Engineer: The target is the Calx-beta domain of human adhesion G-protein coupled receptor V1.

Target sequence: QLIIIANDDAFGTLQLSAPIVRVAENHVGPIINVTRTGGAFADVSVKFKAVPITAIAGEDYSIASSDVVLLEGETSKAVPIYVINDIYPELEESFLVQLM

Starting nanobody, numbered sequentially along the chain: QVQLVESGGGLVQAGGSLRLSCAASGRTISTDNVGWFRQAPGKEREFVAAISGSLGSTYYADSVKGRFTISRDNAKNTVYLQMNSLKPEDTAVYYCAAAPILRISDNPEDYYDYWGQGTQVTVSS

Predicted structure:
């Protein structure tokens, strides 16, 4: 059953900072964020998925959880996807991230 | 097993007041996000009011702002909706819902983990 929220801004709008993630072998830290605009009421979560383009899951990147959690008041949170570095030089590889 | 039970509904004249209760058992909802929703016959369920679990912030649909107040009594594991200046268009079944974290998705029914069975509010002219 559909729940209609009459005011559009309380929970905020969730979006990714970029739709395609490019990874390089020397990258450290988070690669992409979920941003929350227009409101930050309540602790929220959203599911995401990663769709490989040239990067291979488990070889080039790993996913720690399929959920991103933003606490009340948070406007940005790193998607828990991490680059897997190896000893061989590679050109830039890519994958798509989608919020579900 | 977790249960949310709404109470306090009934028949009231326009301009009157009612206080709804959402009592929880099987889970402490003191840090949950709790919301009130309503559904009139033939209409979709709509948001009324919410109180956040972490900060205790409140939020109201435009149609009820200034007339309704949501509050929490953690000692009783209960959330209330005080409804003042009631209008016939407030007639509906009122539901409470709770979750520690709201799951944002394409399916709004998944936002909350637990739902009550509803209590009828009827406002006569």
């Amino acid at each position: 059953q559909l729940i209609i929220i009459a005011n559009d801004d309380a929970f905020g709008t969730l979006q990714l900072s970029a739709p395609i993630v490019r990874v390089a072998e020397n990258h450290v830290g988070p690669i992409i964020n979920v941003t929350r605009t227009g409101g930050a009421f309540a602790d929220v979560s959203v599911k995401f998925k990663a769709v490989p383009i040239t990067a291979i899951a488990g070889e080039d990147y790993s996913i720690a959880s399929s959920d991103v959690v933003l606490l009340e008041g948070e406007t940005s949170k790193a998607v828990p996807i991490y680059v897997i570095n190896d000893i061989y030089p590679e050109l830039e590889e890519s994958f798509l991230v989608q919020l579900m | 097993q977790v249960q949310l039970v709404e109470s306090g509904g009934g028949l009231v004249q326009a301009g009157g007041s009612l206080r709804l209760s959402c009592a929880a058992s099987g889970r402490t909802i003191s840090t949950d996000n709790v919301g009130w929703f309503r559904q009139a016959p033939g209409k979709e369920r709509e948001f009324v009011a919410a109180i956040s679990g972490s900060l205790g912030s409140t939020y109201y649909a435009d149609s009820v702002k200034g007339r309704f107040t949501i509050s929490r009594d953690n000692a009783k594991n209960t959330v209330y909706l005080q409804m003042n200046s009631l209008k016939p268009e407030d007639t509906a079944v009122y539901y409470c819902a709770a979750a520690p974290i709201l799951r944002i998705s394409d399916n709004p029914e998944d936002y909350y983990d637990y739902w009550g069975q509803g209590t009828q509010v009827t406002v006569s002219s």

Analyst: All structures and binding effects here are computed, and only experiments could confirm them.

Engineer: What happens when the nanobody takes p.Ser54Asp, p.Ser105Pro and p.Tyr111Arg?

Analyst: The calculation strongly disfavors them, so the starting design remains the template. Ser54, in CDR2, hydrogen-bonds to the target's Asp43 and Glu72, while Ser105 and Tyr111 in CDR3 only graze the target. The mutant has no reliable modelled placement. Aspartate beside those acids plausibly causes repulsion, though the other mutations may contribute.

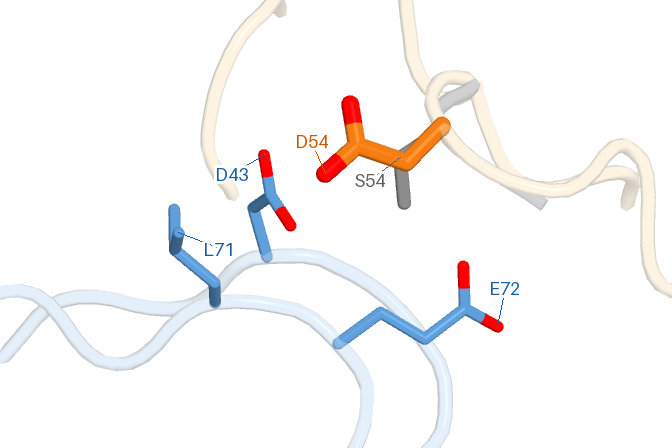
Close-up of p.Ser54Asp near Asp43, Leu71 and Glu72, with the old side chain gray, the new one orange and target residues blue. Here and below, any dashes link polar atoms that lie close in one sampled model; some don't hold up in repeat predictions, and the text doesn't count them.

Engineer: What about p.Ser54Glu with p.Leu55Glu in CDR2?

Analyst: This pair is predicted to weaken binding and is dropped. Glu54 trades serine's hydrogen bonds for a negative charge near the target's Asp43. Glu55 still lies against the target's Glu72, but loses the backbone hydrogen bond that Leu55 makes there and brings like charges together. Repulsion is the likely cost.

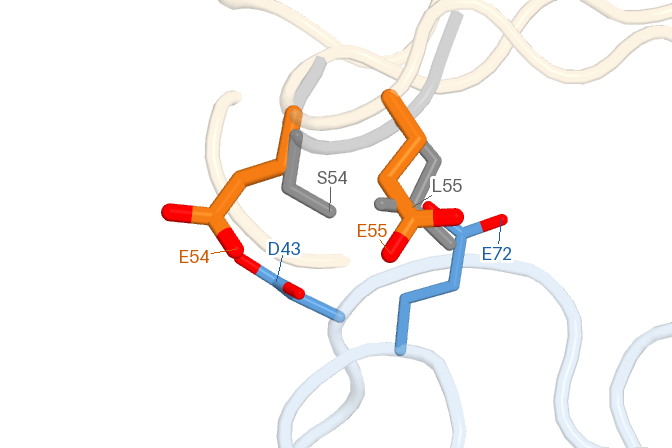
Mutations p.Ser54Glu and p.Leu55Glu beside target Asp43 and Glu72.

Engineer: How do p.Gly53Ser, p.Ala99Lys and p.Leu102Arg fare?

Analyst: They are predicted to destabilize the complex severely, and the template stands. Gly53 and Ala99 have no consistent target contact. Leu102, in CDR3, rests against the target's Phe11 and Ala42, and its backbone pairs with Asp43 and Ser45. Arginine may suit that nonpolar spot poorly, but without a trustworthy mutant structure the cause stays open.

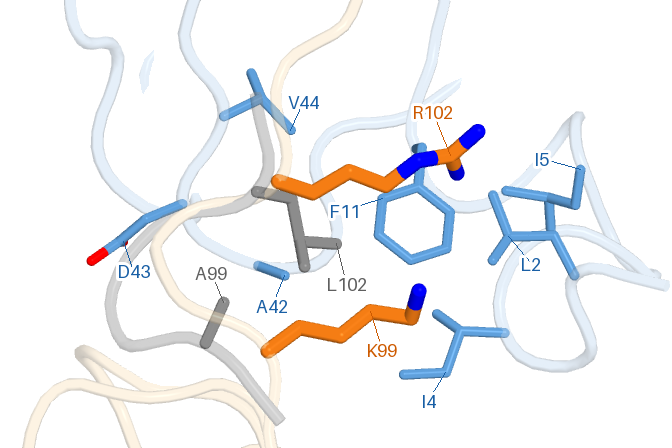
Mutations p.Leu102Arg and p.Ala99Lys, with target residues including Phe11, Ala42 and Asp43.

Engineer: Next come p.Ser52Gly, p.Ser54Trp and p.Tyr59Ser, all in CDR2.

Analyst: The set is predicted to be highly deleterious and is discarded. In the template, Ser52 and Tyr59 both touch the target's Phe41, and they hydrogen-bond to its Glu72 and Asn7, respectively. No dependable arrangement emerges for the mutant. Shrinking both may uncover Phe41, while tryptophan replaces Ser54's small hydrogen-bonding group with a bulky ring.

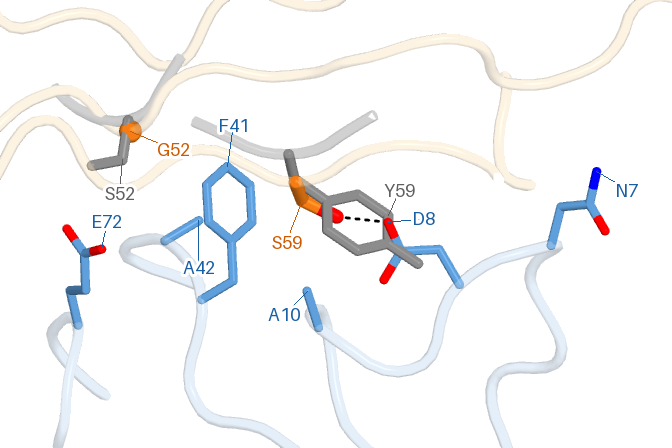
Mutations p.Tyr59Ser and p.Ser52Gly near target Asn7, Ala10, Phe41 and Glu72.

Engineer: And p.Tyr59Trp with p.Pro108Phe?

Analyst: The predicted effect is neutral, so neither is kept. Trp59 still covers the target's Ala10 and Phe41 but loses Asn7. In CDR3, Phe108 gives up proline's contacts with target Leu2 and Ile3. The nanobody shifts and its Tyr111 meets the target's Phe11, perhaps offsetting those losses.

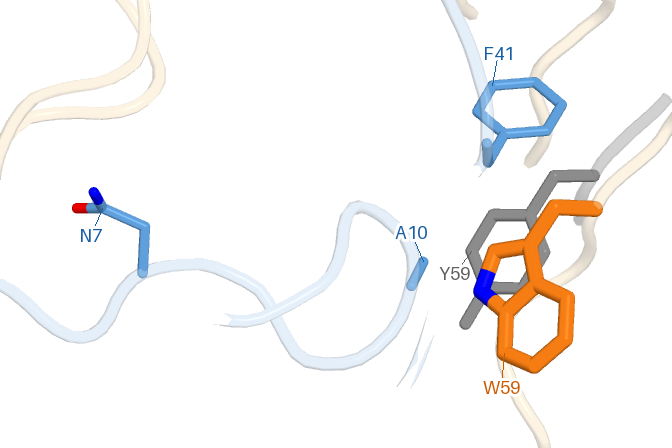
Mutation p.Tyr59Trp beside target Asn7, Ala10 and Phe41.

Engineer: What do p.Asn33Lys, p.Ser57His and p.Tyr59His do?

Analyst: They are disfavored by the calculation and left behind. Lys33, in CDR1, reaches the target's Phe41 and Ala42, where asparagine makes little contact. Both histidines stay against Phe41, but the hydrogen bonds from position 57 to target Glu72 and from 59 to Asn7 disappear. The nanobody's Ser54 also releases Glu72, and Leu102 leaves Ala42. Thinner bonding around Glu72 may be part of the cost.

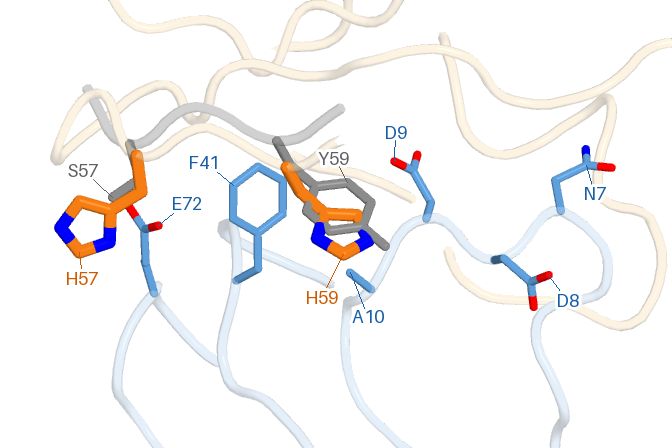
Mutations p.Tyr59His and p.Ser57His near target Asn7, Ala10, Phe41 and Glu72.

Engineer: Consider p.Asn33Arg, p.Ser54Gly and p.Pro108Phe.

Analyst: Predicted binding weakens sharply, and the template is unchanged. The mutant cannot be placed with confidence. Glycine removes the hydroxyl that Ser54 offers the target's Asp43 and Glu72, and arginine adds bulk near its Ala42. Phe108 also appears in a neutral pair, so suspicion leans toward the other two.

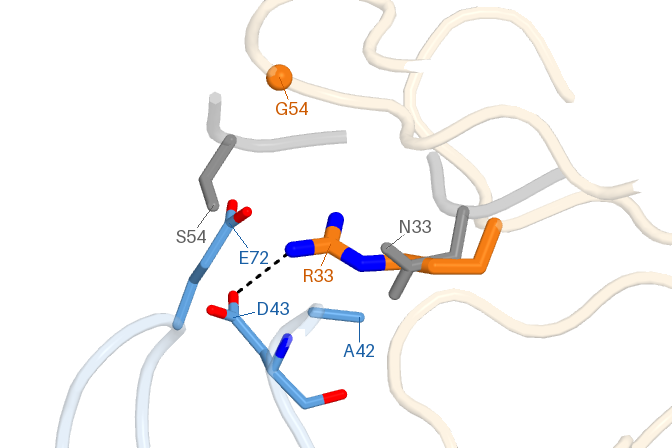
Mutations p.Asn33Arg and p.Ser54Gly near target Ala42, Asp43 and Glu72.

Engineer: How about p.Ser52Ala with p.Tyr59Leu?

Analyst: The calculation has no clear preference, so the template stays. Ala52 loses the hydrogen bond to the target's Glu72 but touches Phe41 and Ala42. Leu59 exchanges target Asn7 for Phe11 while keeping Ala10 and Phe41. The nanobody's Ser54 loses its bond to Asp43, and Leu55 separates from Glu72. Nonpolar gains may balance the polar losses.

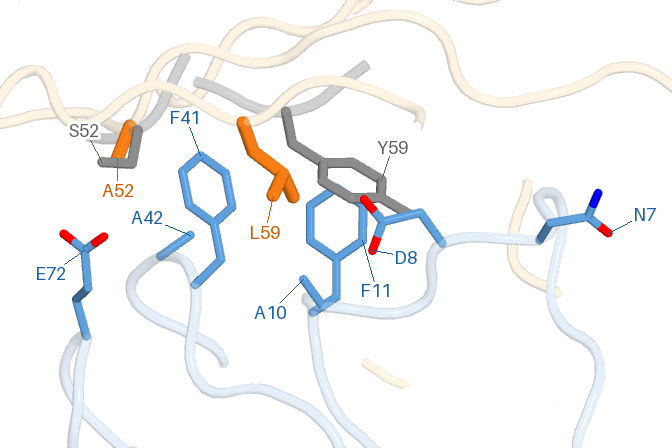
Mutations p.Tyr59Leu and p.Ser52Ala near target Asn7, Ala10, Phe11, Phe41 and Glu72.

Engineer: What follows from p.Ser54Arg, p.Leu55Tyr and p.Ile104Leu?

Analyst: Together they are predicted to strengthen binding, and this design becomes the template. Arg54 replaces serine's hydrogen bonds with a salt bridge to the target's Asp43 and lies along Leu71 and Glu72. Tyr55 preserves leucine's contacts with Glu72. In CDR3, Leu104 keeps target Leu14, Val44 and the backbone bond to Ser45, and adds Ile5. The nanobody's Tyr59 loses Asn7. A positive charge at the acidic patch and a snugger nonpolar fit are both plausible causes, but neither is isolated.

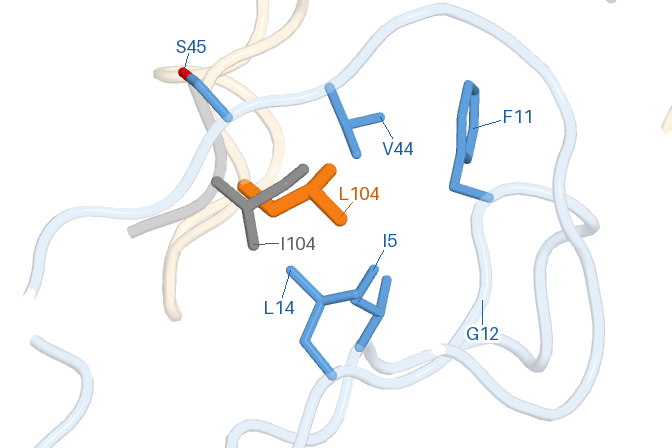
Mutation p.Ile104Leu among target Ile5, Phe11, Leu14, Val44 and Ser45.

Engineer: On that template, what about p.Ala50Gly and p.Ile51Ser?

Analyst: They are predicted to be neutral and are not adopted. Both lie in CDR2 near the target's Phe41. Losing the methyl at 50 leaves only a glancing contact, and position 51 is peripheral with either residue. That methyl appears dispensable here.

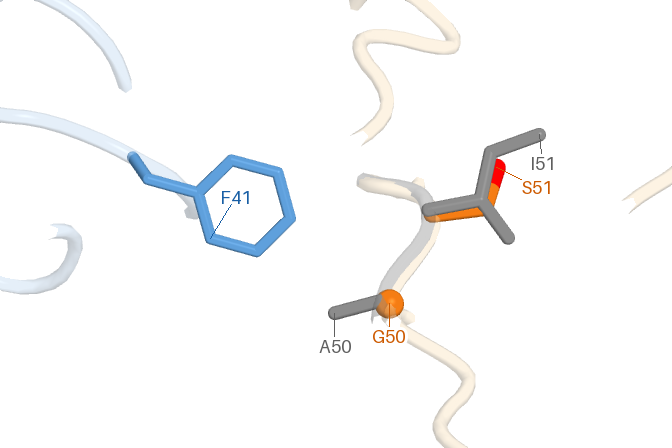
Mutations p.Ala50Gly and p.Ile51Ser beside target Phe41.

Engineer: Now take p.Tyr59Leu with p.Leu102Val.

Analyst: This pair is predicted to stabilize the complex and joins the template. Leu59 retains the target's Ala10 and Phe41, dropping tyrosine's contact with Asp9. Val102 releases target Ala42 but keeps Phe11 and the backbone bonds to Asp43 and Ser45. In the nanobody framework, Phe37 gains target Ile3, and Glu44 gains Leu2 and Ile4. Smaller side chains may let the framework settle closer, and valine suits strand-like pairing. Leu59 is also part of an earlier neutral pair, but the different background prevents crediting valine alone.

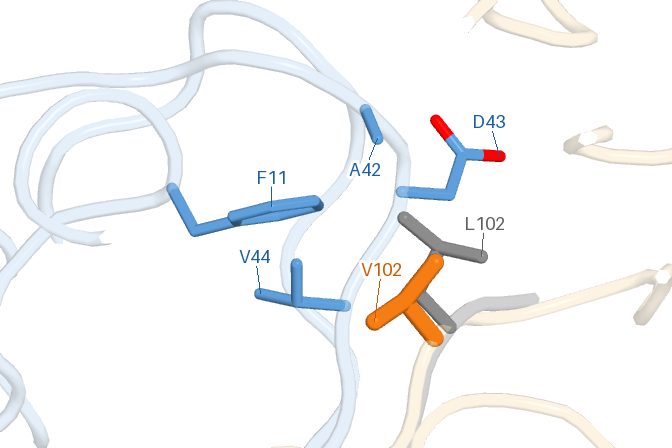
Mutation p.Leu102Val beside target Phe11, Ala42, Asp43 and Val44.

Engineer: What is the effect of p.Ala99Gly, p.Arg103Lys and p.Asp110Ser in CDR3?

Analyst: Predicted binding hardly moves, so none is retained. Positions 99 and 110 make no lasting target contact before or after, and Lys103, like arginine, only brushes the target's Ser45. Framework Phe47 loses target Ile5 without an evident penalty.

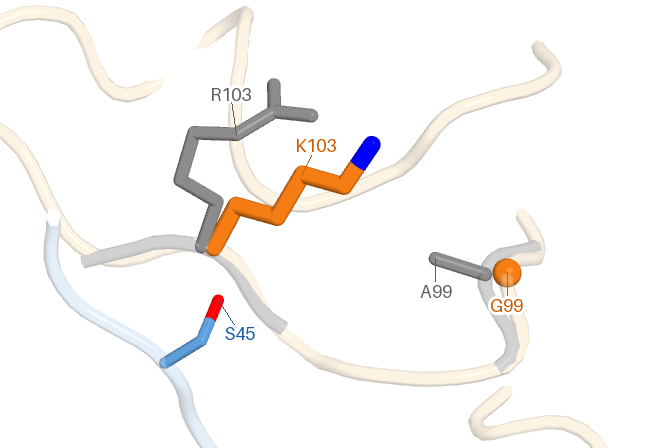
Mutations p.Arg103Lys and p.Ala99Gly, with target Ser45.

Engineer: And p.Arg103Lys paired with p.Pro108Leu?

Analyst: The pair is neither favored nor disfavored by the calculation, and the template holds. Lys103 remains peripheral. Pro108 sits against the target's Ile3 and Ile5, whereas leucine merely skims Asn7. The nanobody shifts, its Phe37 and Glu44 leaving target residues 2 to 4 as its Leu59 gains Phe11, which may compensate.

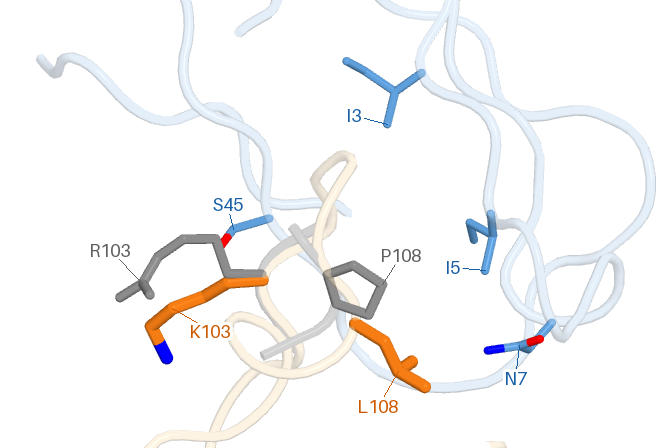
Mutations p.Pro108Leu and p.Arg103Lys near target Ile3, Ile5, Asn7 and Ser45.

Engineer: What if p.Pro108Leu comes with p.Asp32Tyr?

Analyst: Again the prediction is neutral, and both are set aside. Position 32, in CDR1, engages the target with neither side chain. Leu108 loses proline's contacts, and framework Phe37, Glu44 and Arg45 lose contacts with the target's Leu2 and Ile3. The contacts do not explain why this costs so little.

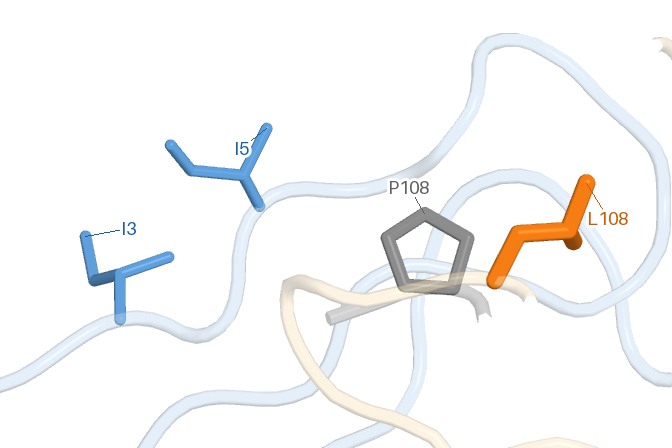
Mutation p.Pro108Leu near target Ile3 and Ile5.

Engineer: How do p.Ile51Val and p.Thr58Ser compare?

Analyst: They leave the predicted stability about the same and are not carried forward. Each trims a carbon from a CDR2 residue that only grazes the target's Phe41, before and after. The nanobody's Leu59 picks up target Phe11, to no clear advantage.

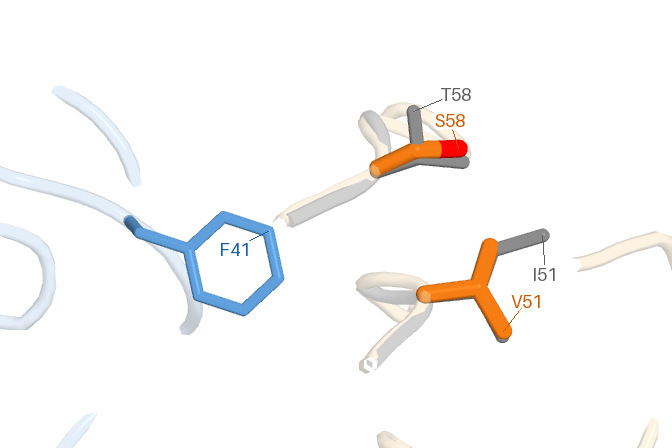
Mutations p.Ile51Val and p.Thr58Ser near target Phe41.

Engineer: What about p.Pro108Glu and p.Glu109Ser?

Analyst: The calculation is indifferent, so the template remains. Glu108 keeps the target's Ile3 but not Ile5. Ser109 loses glutamate's contact with Ile3 and its hydrogen bond to the backbone of target Gln1, and framework Arg45 loses its backbone bond to Leu2. This end of the target seems to tolerate looser contact.

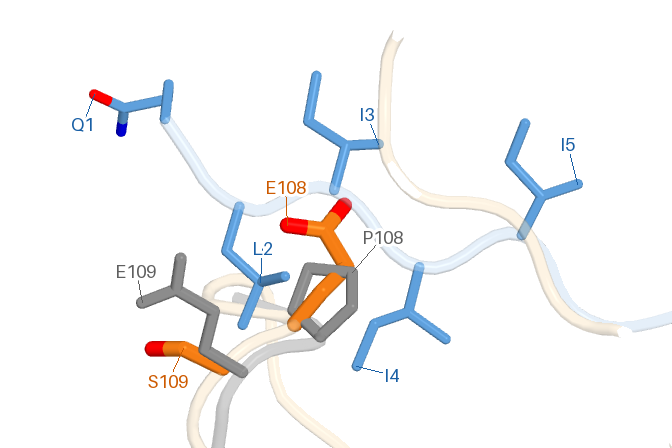
Mutations p.Glu109Ser and p.Pro108Glu beside target Gln1 through Ile5.

Engineer: And p.Val102Arg, p.Arg103Tyr and p.Leu104Val in CDR3?

Analyst: They are predicted to be strongly deleterious and are rejected. Arg102 keeps the target's Phe11 and the backbone pairing, and even forms a salt bridge with Asp8. Tyr103 reaches target Lys47. Val104 retains target Leu14 and the Ser45 bond, but exchanges Phe11 and Val44 for Val46. Framework Phe37 and Glu44 lose their hold on target residues 2 to 4. Neutral rounds show that loss too, so poorer nonpolar filling at 102 and 104 is a likelier explanation, though unproven.

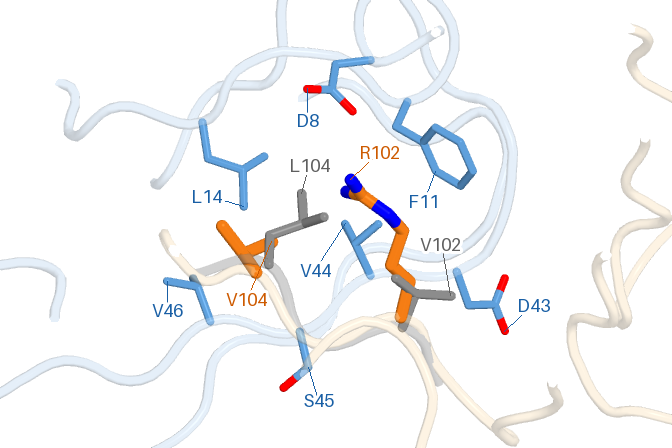
Mutations p.Leu104Val and p.Val102Arg among target Asp8, Phe11, Leu14, Val44 and Val46.

Engineer: Which design comes out best overall?

Analyst: The current template, carrying p.Ser54Arg, p.Leu55Tyr, p.Tyr59Leu, p.Leu102Val and p.Ile104Leu. It is predicted to bind more strongly than the start, with moderate confidence in the modelled interface.

Final sequence: QVQLVESGGGLVQAGGSLRLSCAASGRTISTDNVGWFRQAPGKEREFVAAISGRYGSTLYADSVKGRFTISRDNAKNTVYLQMNSLKPEDTAVYYCAAAPIVRLSDNPEDYYDYWGQGTQVTVSS

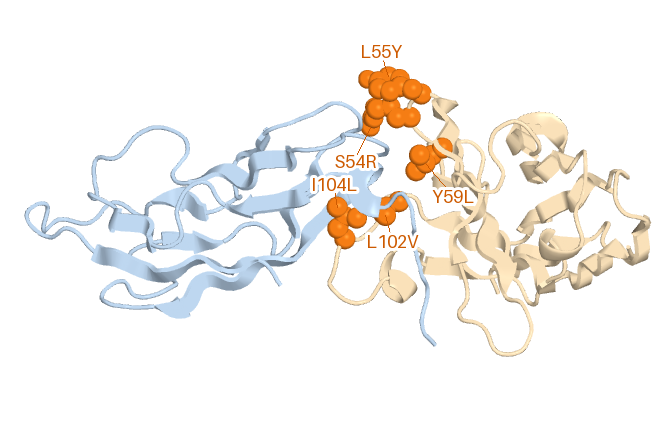
The whole final complex, with the target pale blue, the nanobody pale orange and side chains that differ from the start as orange spheres.

Engineer: So what does this target want from a binder?

Analyst: The predictions favor a CDR3 that pairs its backbone with the target's Asp43 and Ser45 and presents aliphatic side chains. Val102 and Leu104 together cover target Phe11, Leu14 and Val44, with the nanobody's Ile101 alongside.

In CDR2, they favor Arg54 at the acidic patch formed by target Asp43 and Glu72, with Tyr55, Ser52 and Ser57 supplying hydrogen bonds to Glu72. Position 59 suits a sizeable nonpolar side chain over target Ala10 and Phe41, and its bond to Asn7 appears unnecessary.

Framework Phe37, Glu44, Arg45 and Phe47 line the target's N-terminal segment, although several of those contacts can lapse with little predicted cost. Nanobody positions 50, 51, 58, 108 and 109 tolerate the substitutions tried, as does 103 with lysine.

Since mutations come in groups, individual effects remain inferences. With that caveat, the predictions favor avoiding acids at 54 and 55, arginine at 102, long basic residues at 33, and combinations that strip side chains from around the target's Phe41 or shorten Leu104.